# Reading a nanobody interface with a DUF982 protein

The surface this nanobody covers is mostly helical, with a short loop at the target's C-terminus, and it mixes hydrophobic side chains with polar and charged ones. The target is a DUF982 domain-containing protein from an unclassified Mesorhizobium. All structures and binding effects here come from computation, not measurement.

Target sequence: MKSFTLDGKRHKIHPKIPLQQIRWLIGRQHVGTPDAEIEELIIARAKDWPRAAIDSAKKFALLCHRKNQNLVKEMRL

Starting nanobody sequence: QLQLVESGGGLVQAGGSMRLSCAASRNIADAIMGWHRQAPGKQRELVAKIDGDIPEYADSVKGRFTISRDNTKNTVYLQMNSLKVEDTAVYYCAALDTGRLSLYWGQGTQVTVSS

A model of the two together, with the target as the first chain:
Amino acid sequence: MKSFTLDGKRHKIHPKIPLQQIRWLIGRQHVGTPDAEIEELIIARAKDWPRAAIDSAKKFALLCHRKNQNLVKEMRL
Amino acid sequence: QLQLVESGGGLVQAGGSMRLSCAASRNIADAIMGWHRQAPGKQRELVAKIDGDIPEYADSVKGRFTISRDNTKNTVYLQMNSLKVEDTAVYYCAALDTGRLSLYWGQGTQVTVSS
């Protein structure tokens, strides 16, 4: 079973999810990008994935997006 | 892990100039780089940031400070001109590495502007 830690919380995730690639992809998105658009980025890359893997990847992507939104506050003028 | 090391701080007279450098331990081309400062008894504040080649500045330093980067040297600079006593602070380099979802800080360098 695969897990990751974000902001001190541990989350379970489907073992086939390429965590680093998703972090990188979401890190490039504007922090104002809507959640639905974040989810569509995952769907476009996961056409042949099992449903559970797609659902896990979307959840992880949204958590990354929230982390970025919080970090950008330190770089806001 | 990304390490940031500031240098170039010191004592300068008001109206003078000073250039700060921030050396990064790895490639920073994709990071948003920033300079923050903290004066005694005050909260740390962002004074300049650079995202790609696009700089932004706090109103208090516009026209006087210039942020730049040299990605071949993994280094970010802050050129500070027309310095004022109120610019006295510890200056911190910051890197927002979105690919690692991490914000990194240097140890700081003291800038003291005397009248």

Numbering runs sequentially along each chain and follows no antibody scheme. At the start, the binder's framework residues H36 and L46, with K49 of CDR2, meet the target's tail from E74 to L77. In CDR3, L96 rests on target L71, V72 and M75, T98 on G27, L101 on R23, C64 and K67, and L103 on E74. Each round mutates the running best, initially this design, and is compared with it.

## Round 1: L103Y

Q: In the computational model, does L103Y tighten or loosen the complex with the target?

A: It loosens the modelled complex. Binder L103 lies against target E74. Tyrosine brings a larger, rigid ring and a hydroxyl, which may fit poorly beside that helix, but the variant cannot be placed reliably enough to tell. The starting design remains the running best.

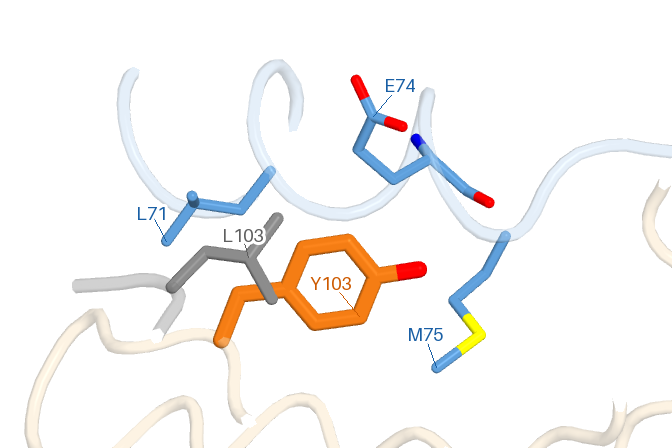
L103Y near target L71, E74 and M75, with the old side chain in gray, the new one in orange and target residues in blue. Dashes in these pictures mark polar contacts in a single prediction; the discussion ignores those that don't recur across predictions.

## Round 2: L101V

Q: Does L101V improve or worsen predicted binding?

A: It improves predicted binding. Valine keeps the leucine's contacts with target R23, C64 and K67 and adds N68. Elsewhere, the backbone of binder T98 gains a hydrogen bond to target N68, and binder L103 reaches target L71. The shorter side chain probably lets CDR3 settle closer. L101V is carried forward.

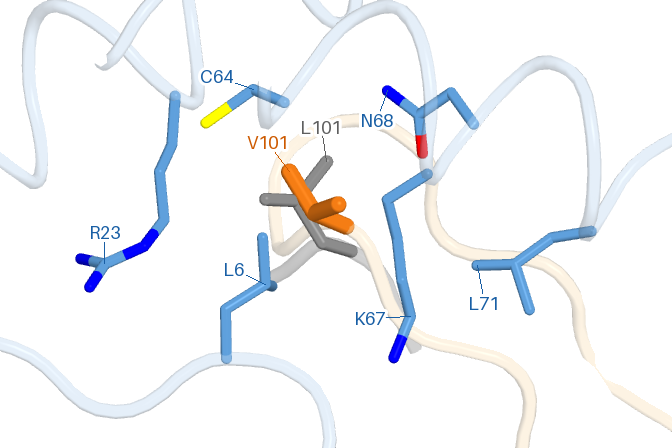
L101V with target R23, C64, K67 and N68.

## Round 3: L103V

Q: Is the L103V variant expected to retain less affinity than the running best?

A: Yes, it is expected to retain far less. Binder L103 now touches both L71 and E74 on the target, whereas the valine variant has no dependable docked structure. Valine is also hydrophobic, so the likely difficulty is its shorter reach or its branching next to the backbone. L103 stays.

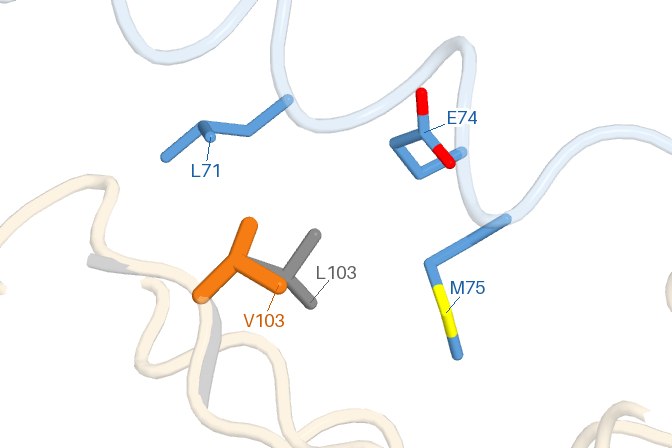
L103V, laid onto the earlier design's pose, beside target L71, E74 and M75.

## Round 4: L103Y

Q: With V101 in place, does L103Y tighten or loosen the modelled complex?

A: It loosens the modelled complex greatly. The leucine that sits against target L71 and E74 is replaced, and the tyrosine's contacts are uncertain. With both a smaller and a larger residue faring poorly, this site appears sensitive to shape. The mutation is dropped.

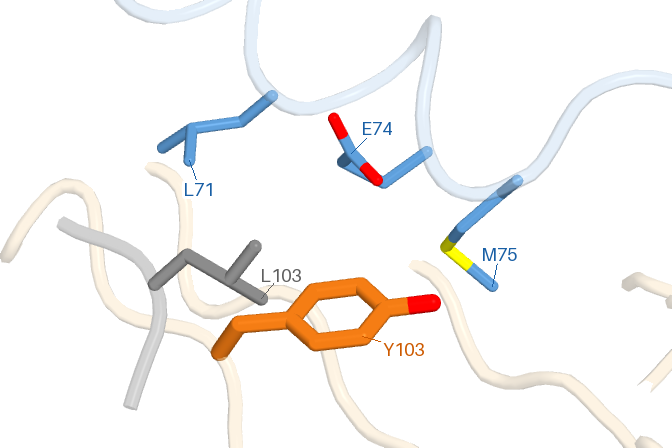
L103Y beside target L71, E74 and M75.

## Round 5: K49W/E56T

Q: Can you tell whether K49W/E56T improves or worsens predicted binding?

A: It worsens predicted binding sharply. In CDR2, K49 lies against target M75 and hydrogen-bonds to its backbone, while E56 only grazes target L77. The variant yields no trustworthy arrangement. A bulky tryptophan may be unable to reproduce the flexible lysine's bond, although either mutation could be responsible. Neither is kept.

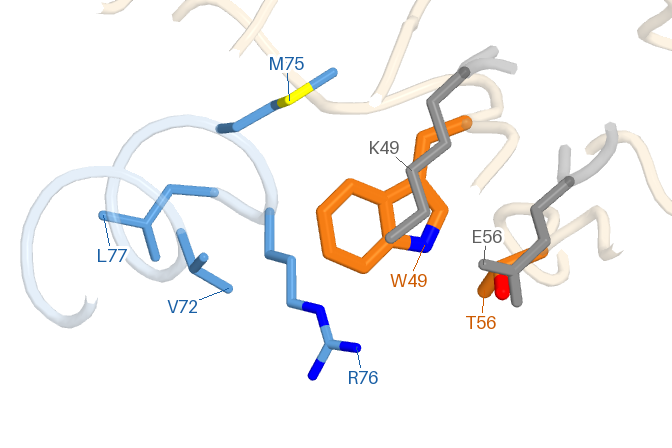
K49W/E56T with target V72, M75, R76 and L77.

## Round 6: G99L/L103I

Q: Does the G99L/L103I variant retain less computed affinity than the running best?

A: Yes, its computed affinity is far lower. Binder G99 skims target R23, W24 and G27, and binder L103 rests on L71 and E74. Where their replacements sit is unresolved. Leucine could crowd or stiffen the loop at 99, and isoleucine moves the branch point at 103, but these effects cannot be separated. The running best is unchanged.

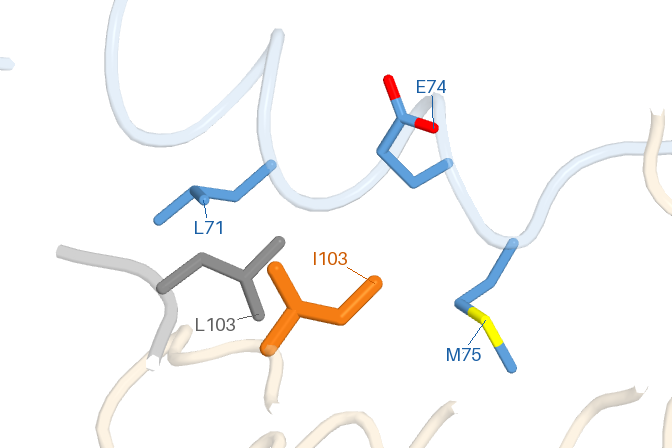
L103I near target L71, E74 and M75.

## Round 7: T98S/G99A

Q: In the model, does T98S/G99A tighten or loosen the complex?

A: It loosens the modelled complex considerably. Binder T98 packs against target G27 and N68, hydrogen-bonds to the G27 backbone, and uses its own backbone to bond to N68. Serine keeps a hydroxyl, yet loses these bonds and only brushes those residues. Binder A99, like the glycine, hardly meets target R23, W24 and G27. Losing threonine's methyl group, restricting the backbone at 99, or both may unseat the loop. The pair is discarded.

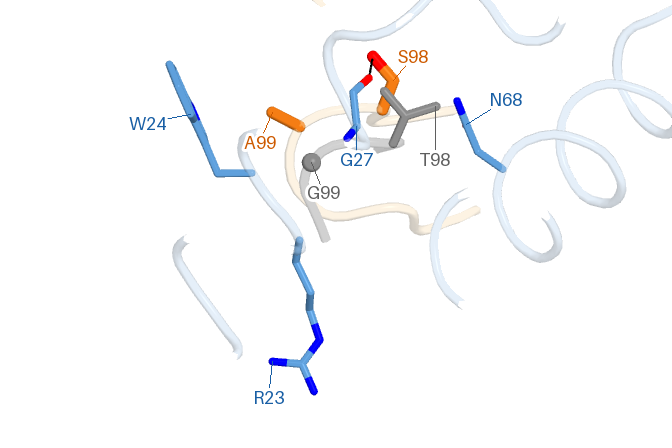
T98S/G99A with target R23, W24, G27 and N68.

## Round 8: A58V/G99T

Q: Is A58V/G99T predicted to improve or worsen binding?

A: It is predicted to make binding much worse. A58 in CDR2 has only glancing contact with target L77, as G99 in CDR3 does with R23, W24 and G27. The variant's placement is uncertain, and the contacts do not explain the loss. The loop may need glycine's flexibility, though G99 is not changed alone here. Both original residues stay.

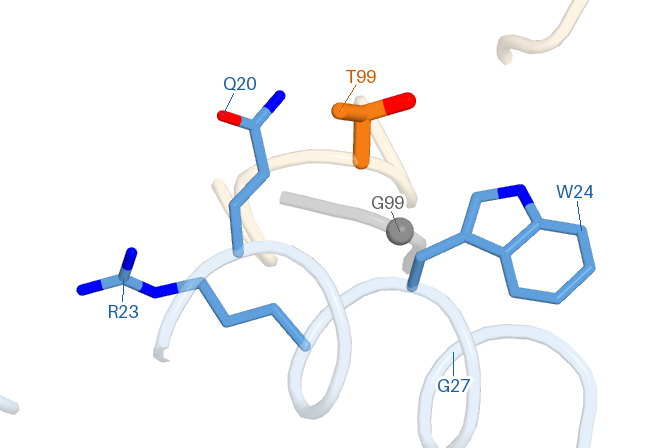
G99T near target Q20, R23, W24 and G27.

## Round 9: V101E

Q: Does the V101E variant retain less predicted affinity than the running best?

A: Yes, its predicted affinity is far lower. Binder V101 nestles among target R23, C64, K67 and N68. Glutamate might seem a good partner for the arginine and lysine, but no convincing complex emerges. One plausible reading is that this close-fitting site cannot house a longer side chain whose charge must shed water. V101 remains.

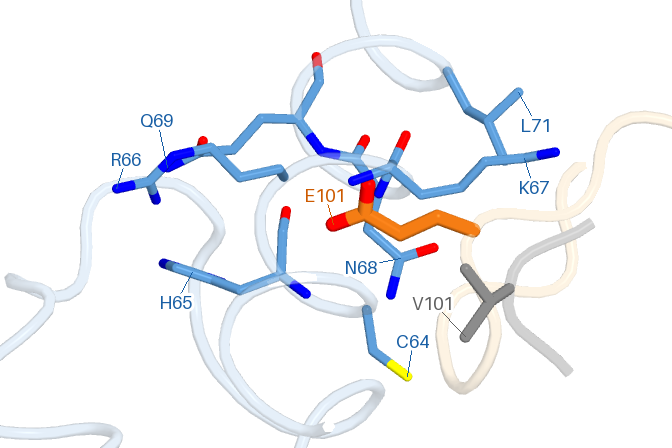
V101E, laid onto the earlier design's pose, with target C64, K67, N68 and L71.

## Round 10: T98N

Q: Does T98N tighten or loosen the computed complex?

A: It loosens the computed complex. Asparagine still touches target G27, but it loses threonine's packing against N68 and the hydrogen bonds to G27 and N68. Its flat, polar amide seems a poorer match for this patch than a branched side chain bearing a methyl group. The mutation is set aside.

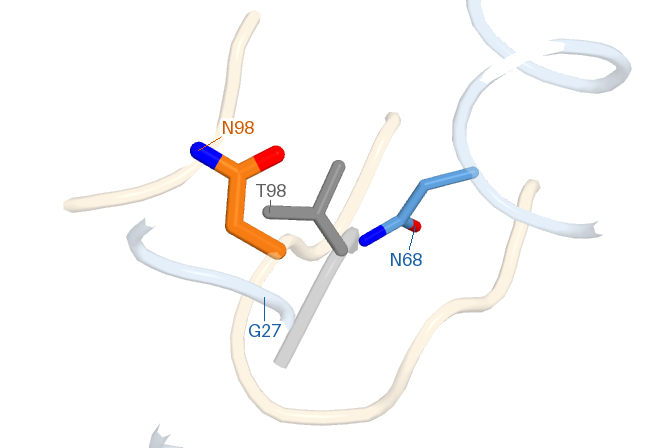
T98N beside target G27 and N68.

## Round 11: T98L/V101S

Q: Can you tell whether T98L/V101S improves or worsens modelled binding?

A: It improves modelled binding. Binder L98 gives up threonine's hydrogen bonds but still covers target G27 and N68, and it extends to the hydrophobic V72. Binder S101 loses valine's packing on target R23, C64 and N68, stays against K67, and forms hydrogen bonds to N68 and, through its own backbone, to K67. A salt bridge from binder R44 to target E74 also disappears. The new hydrophobic contact and hydrogen bonds may together outweigh these losses, though neither mutation can take the credit alone. Both are carried forward.

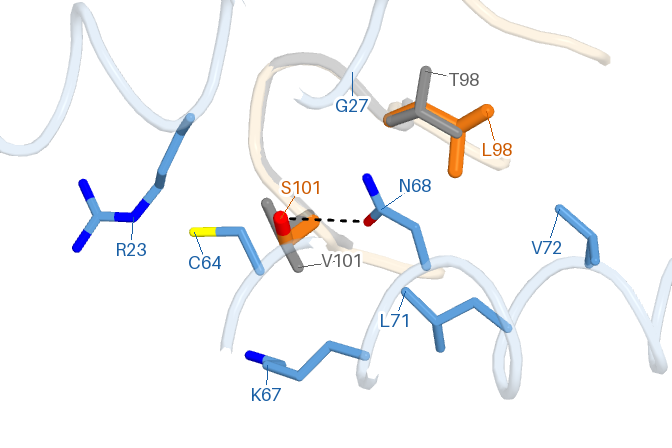
T98L/V101S with target R23, G27, C64, K67, N68 and V72.

## Round 12: S101T

Q: Is the S101T variant expected to retain less affinity than the running best?

A: No, it is expected to hold more. Threonine keeps the bond from its backbone to target K67 and restores packing on R23, C64 and N68, while giving up serine's packing on K67 and hydrogen bond to N68. The backbone of binder L98 now bonds to N68 instead. The added methyl group probably fills space that serine leaves empty, much as the similarly shaped valine does. S101T joins the running best.

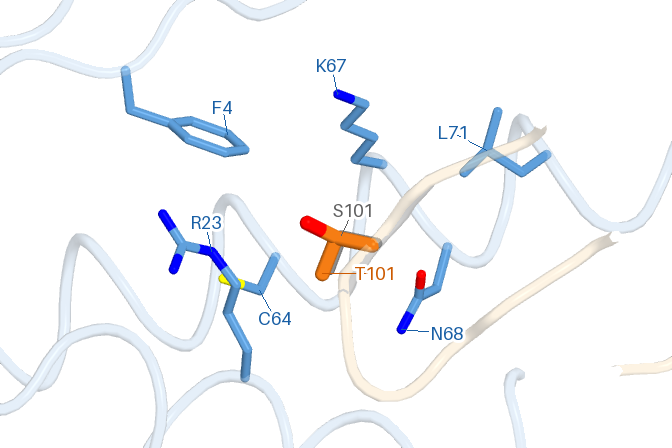
S101T among target R23, C64, K67 and N68.

## Round 13: K49F/R100W

Q: In the computational model, does K49F/R100W tighten or loosen the complex?

A: It loosens the modelled complex greatly. Phenylalanine cannot make lysine's hydrogen bond to the target M75 backbone, and it leans on R76 instead of M75. The binder's framework contacts shift too. H36 moves its hydrogen bond from the backbone of target E74 to that of M75 and packs there, while L46 trades its packing on M75 and L77 for a backbone-to-backbone bond with L77. In CDR3, W100 settles on target Q20, where arginine only grazes Q20 and R23. The rearrangement around the target's tail may be the cost, but neither mutation is isolated. Both are dropped.

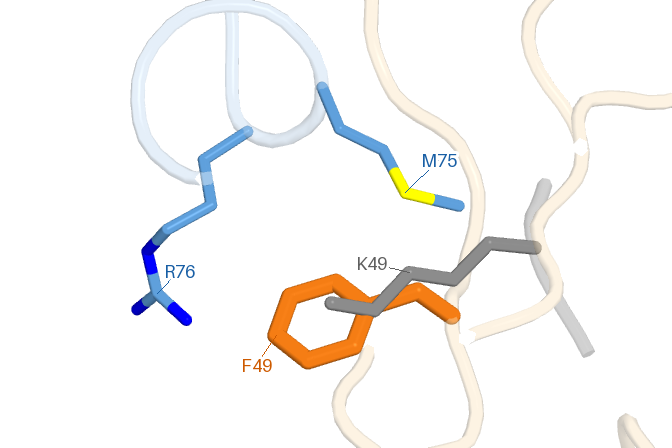
K49F beside target M75 and R76.

## Round 14: L96Y

Q: Does L96Y improve or worsen predicted binding?

A: It worsens predicted binding by a wide margin. L96 in CDR3 covers a hydrophobic patch formed by target L71, V72 and M75. The tyrosine variant cannot be positioned with confidence, perhaps because its ring is too long or its hydroxyl lacks a partner there. L96 stays.

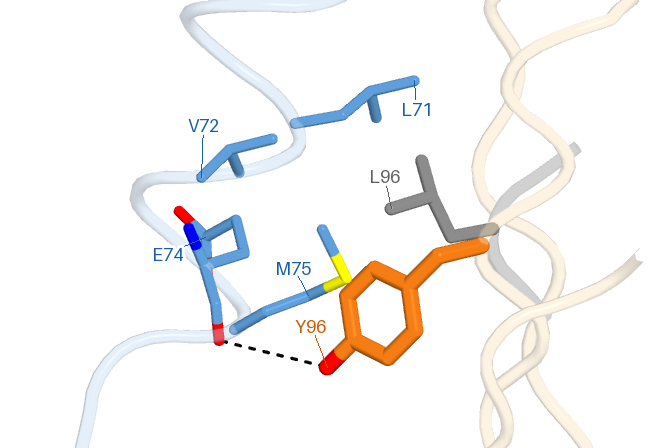
L96Y with target L71, V72, E74 and M75.

## Round 15: R100G/T101D

Q: Does the R100G/T101D variant retain less computed affinity than the running best?

A: Yes, it retains far less computed affinity. Binder R100 lightly touches target Q20 and R23, while T101 fits against R23, C64 and N68 and bonds to K67 through its backbone. The new contacts cannot be read reliably. Aspartate may suffer the charge penalty suggested for V101E, although glycine at 100 could also make the loop too mobile. Neither is kept.

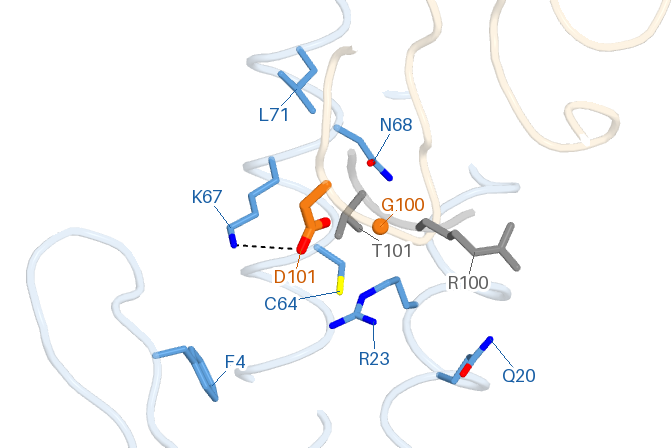
R100G/T101D with target Q20, R23, C64, K67 and N68.

## Round 16: Y57W/R100W

Q: Does Y57W/R100W tighten or loosen the modelled complex?

A: It loosens the modelled complex. In CDR2, W57 only brushes target L77, just as tyrosine does. Binder W100 packs against target Q20, replacing arginine's faint contact with Q20 and R23. These contacts do not account for the decline, and the running best stands.

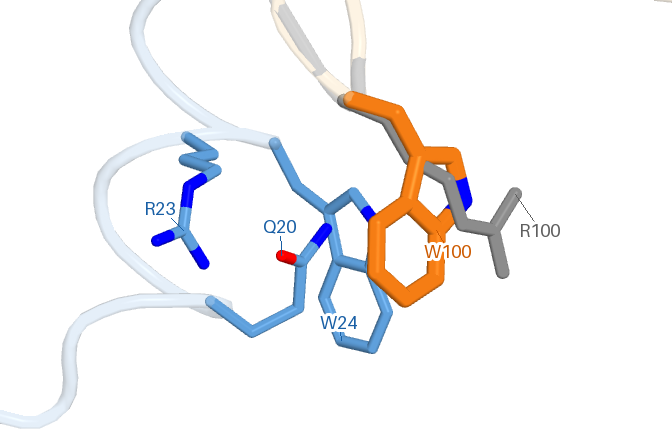
R100W near target Q20, R23 and W24.

## The overall best design

The best design comes from round 12 and differs from the start by T98L/L101T. It is predicted to bind far better than the start, and its interface is modelled with confidence.

Final sequence: QLQLVESGGGLVQAGGSMRLSCAASRNIADAIMGWHRQAPGKQRELVAKIDGDIPEYADSVKGRFTISRDNTKNTVYLQMNSLKVEDTAVYYCAALDLGRTSLYWGQGTQVTVSS

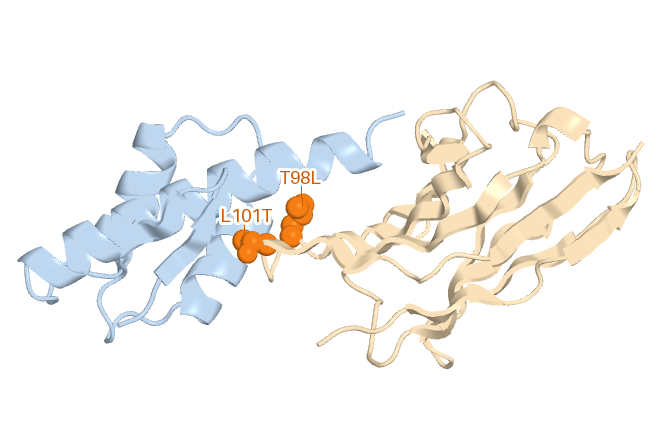
The whole final complex, with the target in pale blue, the binder in pale orange and the T98L/L101T side chains as orange spheres.

## What this target wants from a binder

The predictions favor a CDR3 that lays leucines along the target's helices: L96 on L71, V72 and M75, L98 on G27, N68 and V72, and L103 on L71 and E74. The support for L98 comes from a paired mutation. At binder position 101 they favor a compact, uncharged, branched residue against target R23, C64 and N68, with valine preferred to leucine and threonine to serine. The loop's backbone adds hydrogen bonds from L98, G99 and T101 to target N68, Q20 and K67, respectively.

At the target's tail, the favored design uses the hydrogen-bond donors H36 and K49 to engage the backbones of target E74 and M75. The binder's hydrophobic L46 covers M75 through L77, and its E56 rests on L77.

The predictions disfavor tyrosine at binder position 96, tyrosine or valine at 103, asparagine at 98 and glutamate at 101. On the weaker evidence of paired mutations, they also argue against aromatic residues at 49, aspartate at 101, and replacing G99 or R100.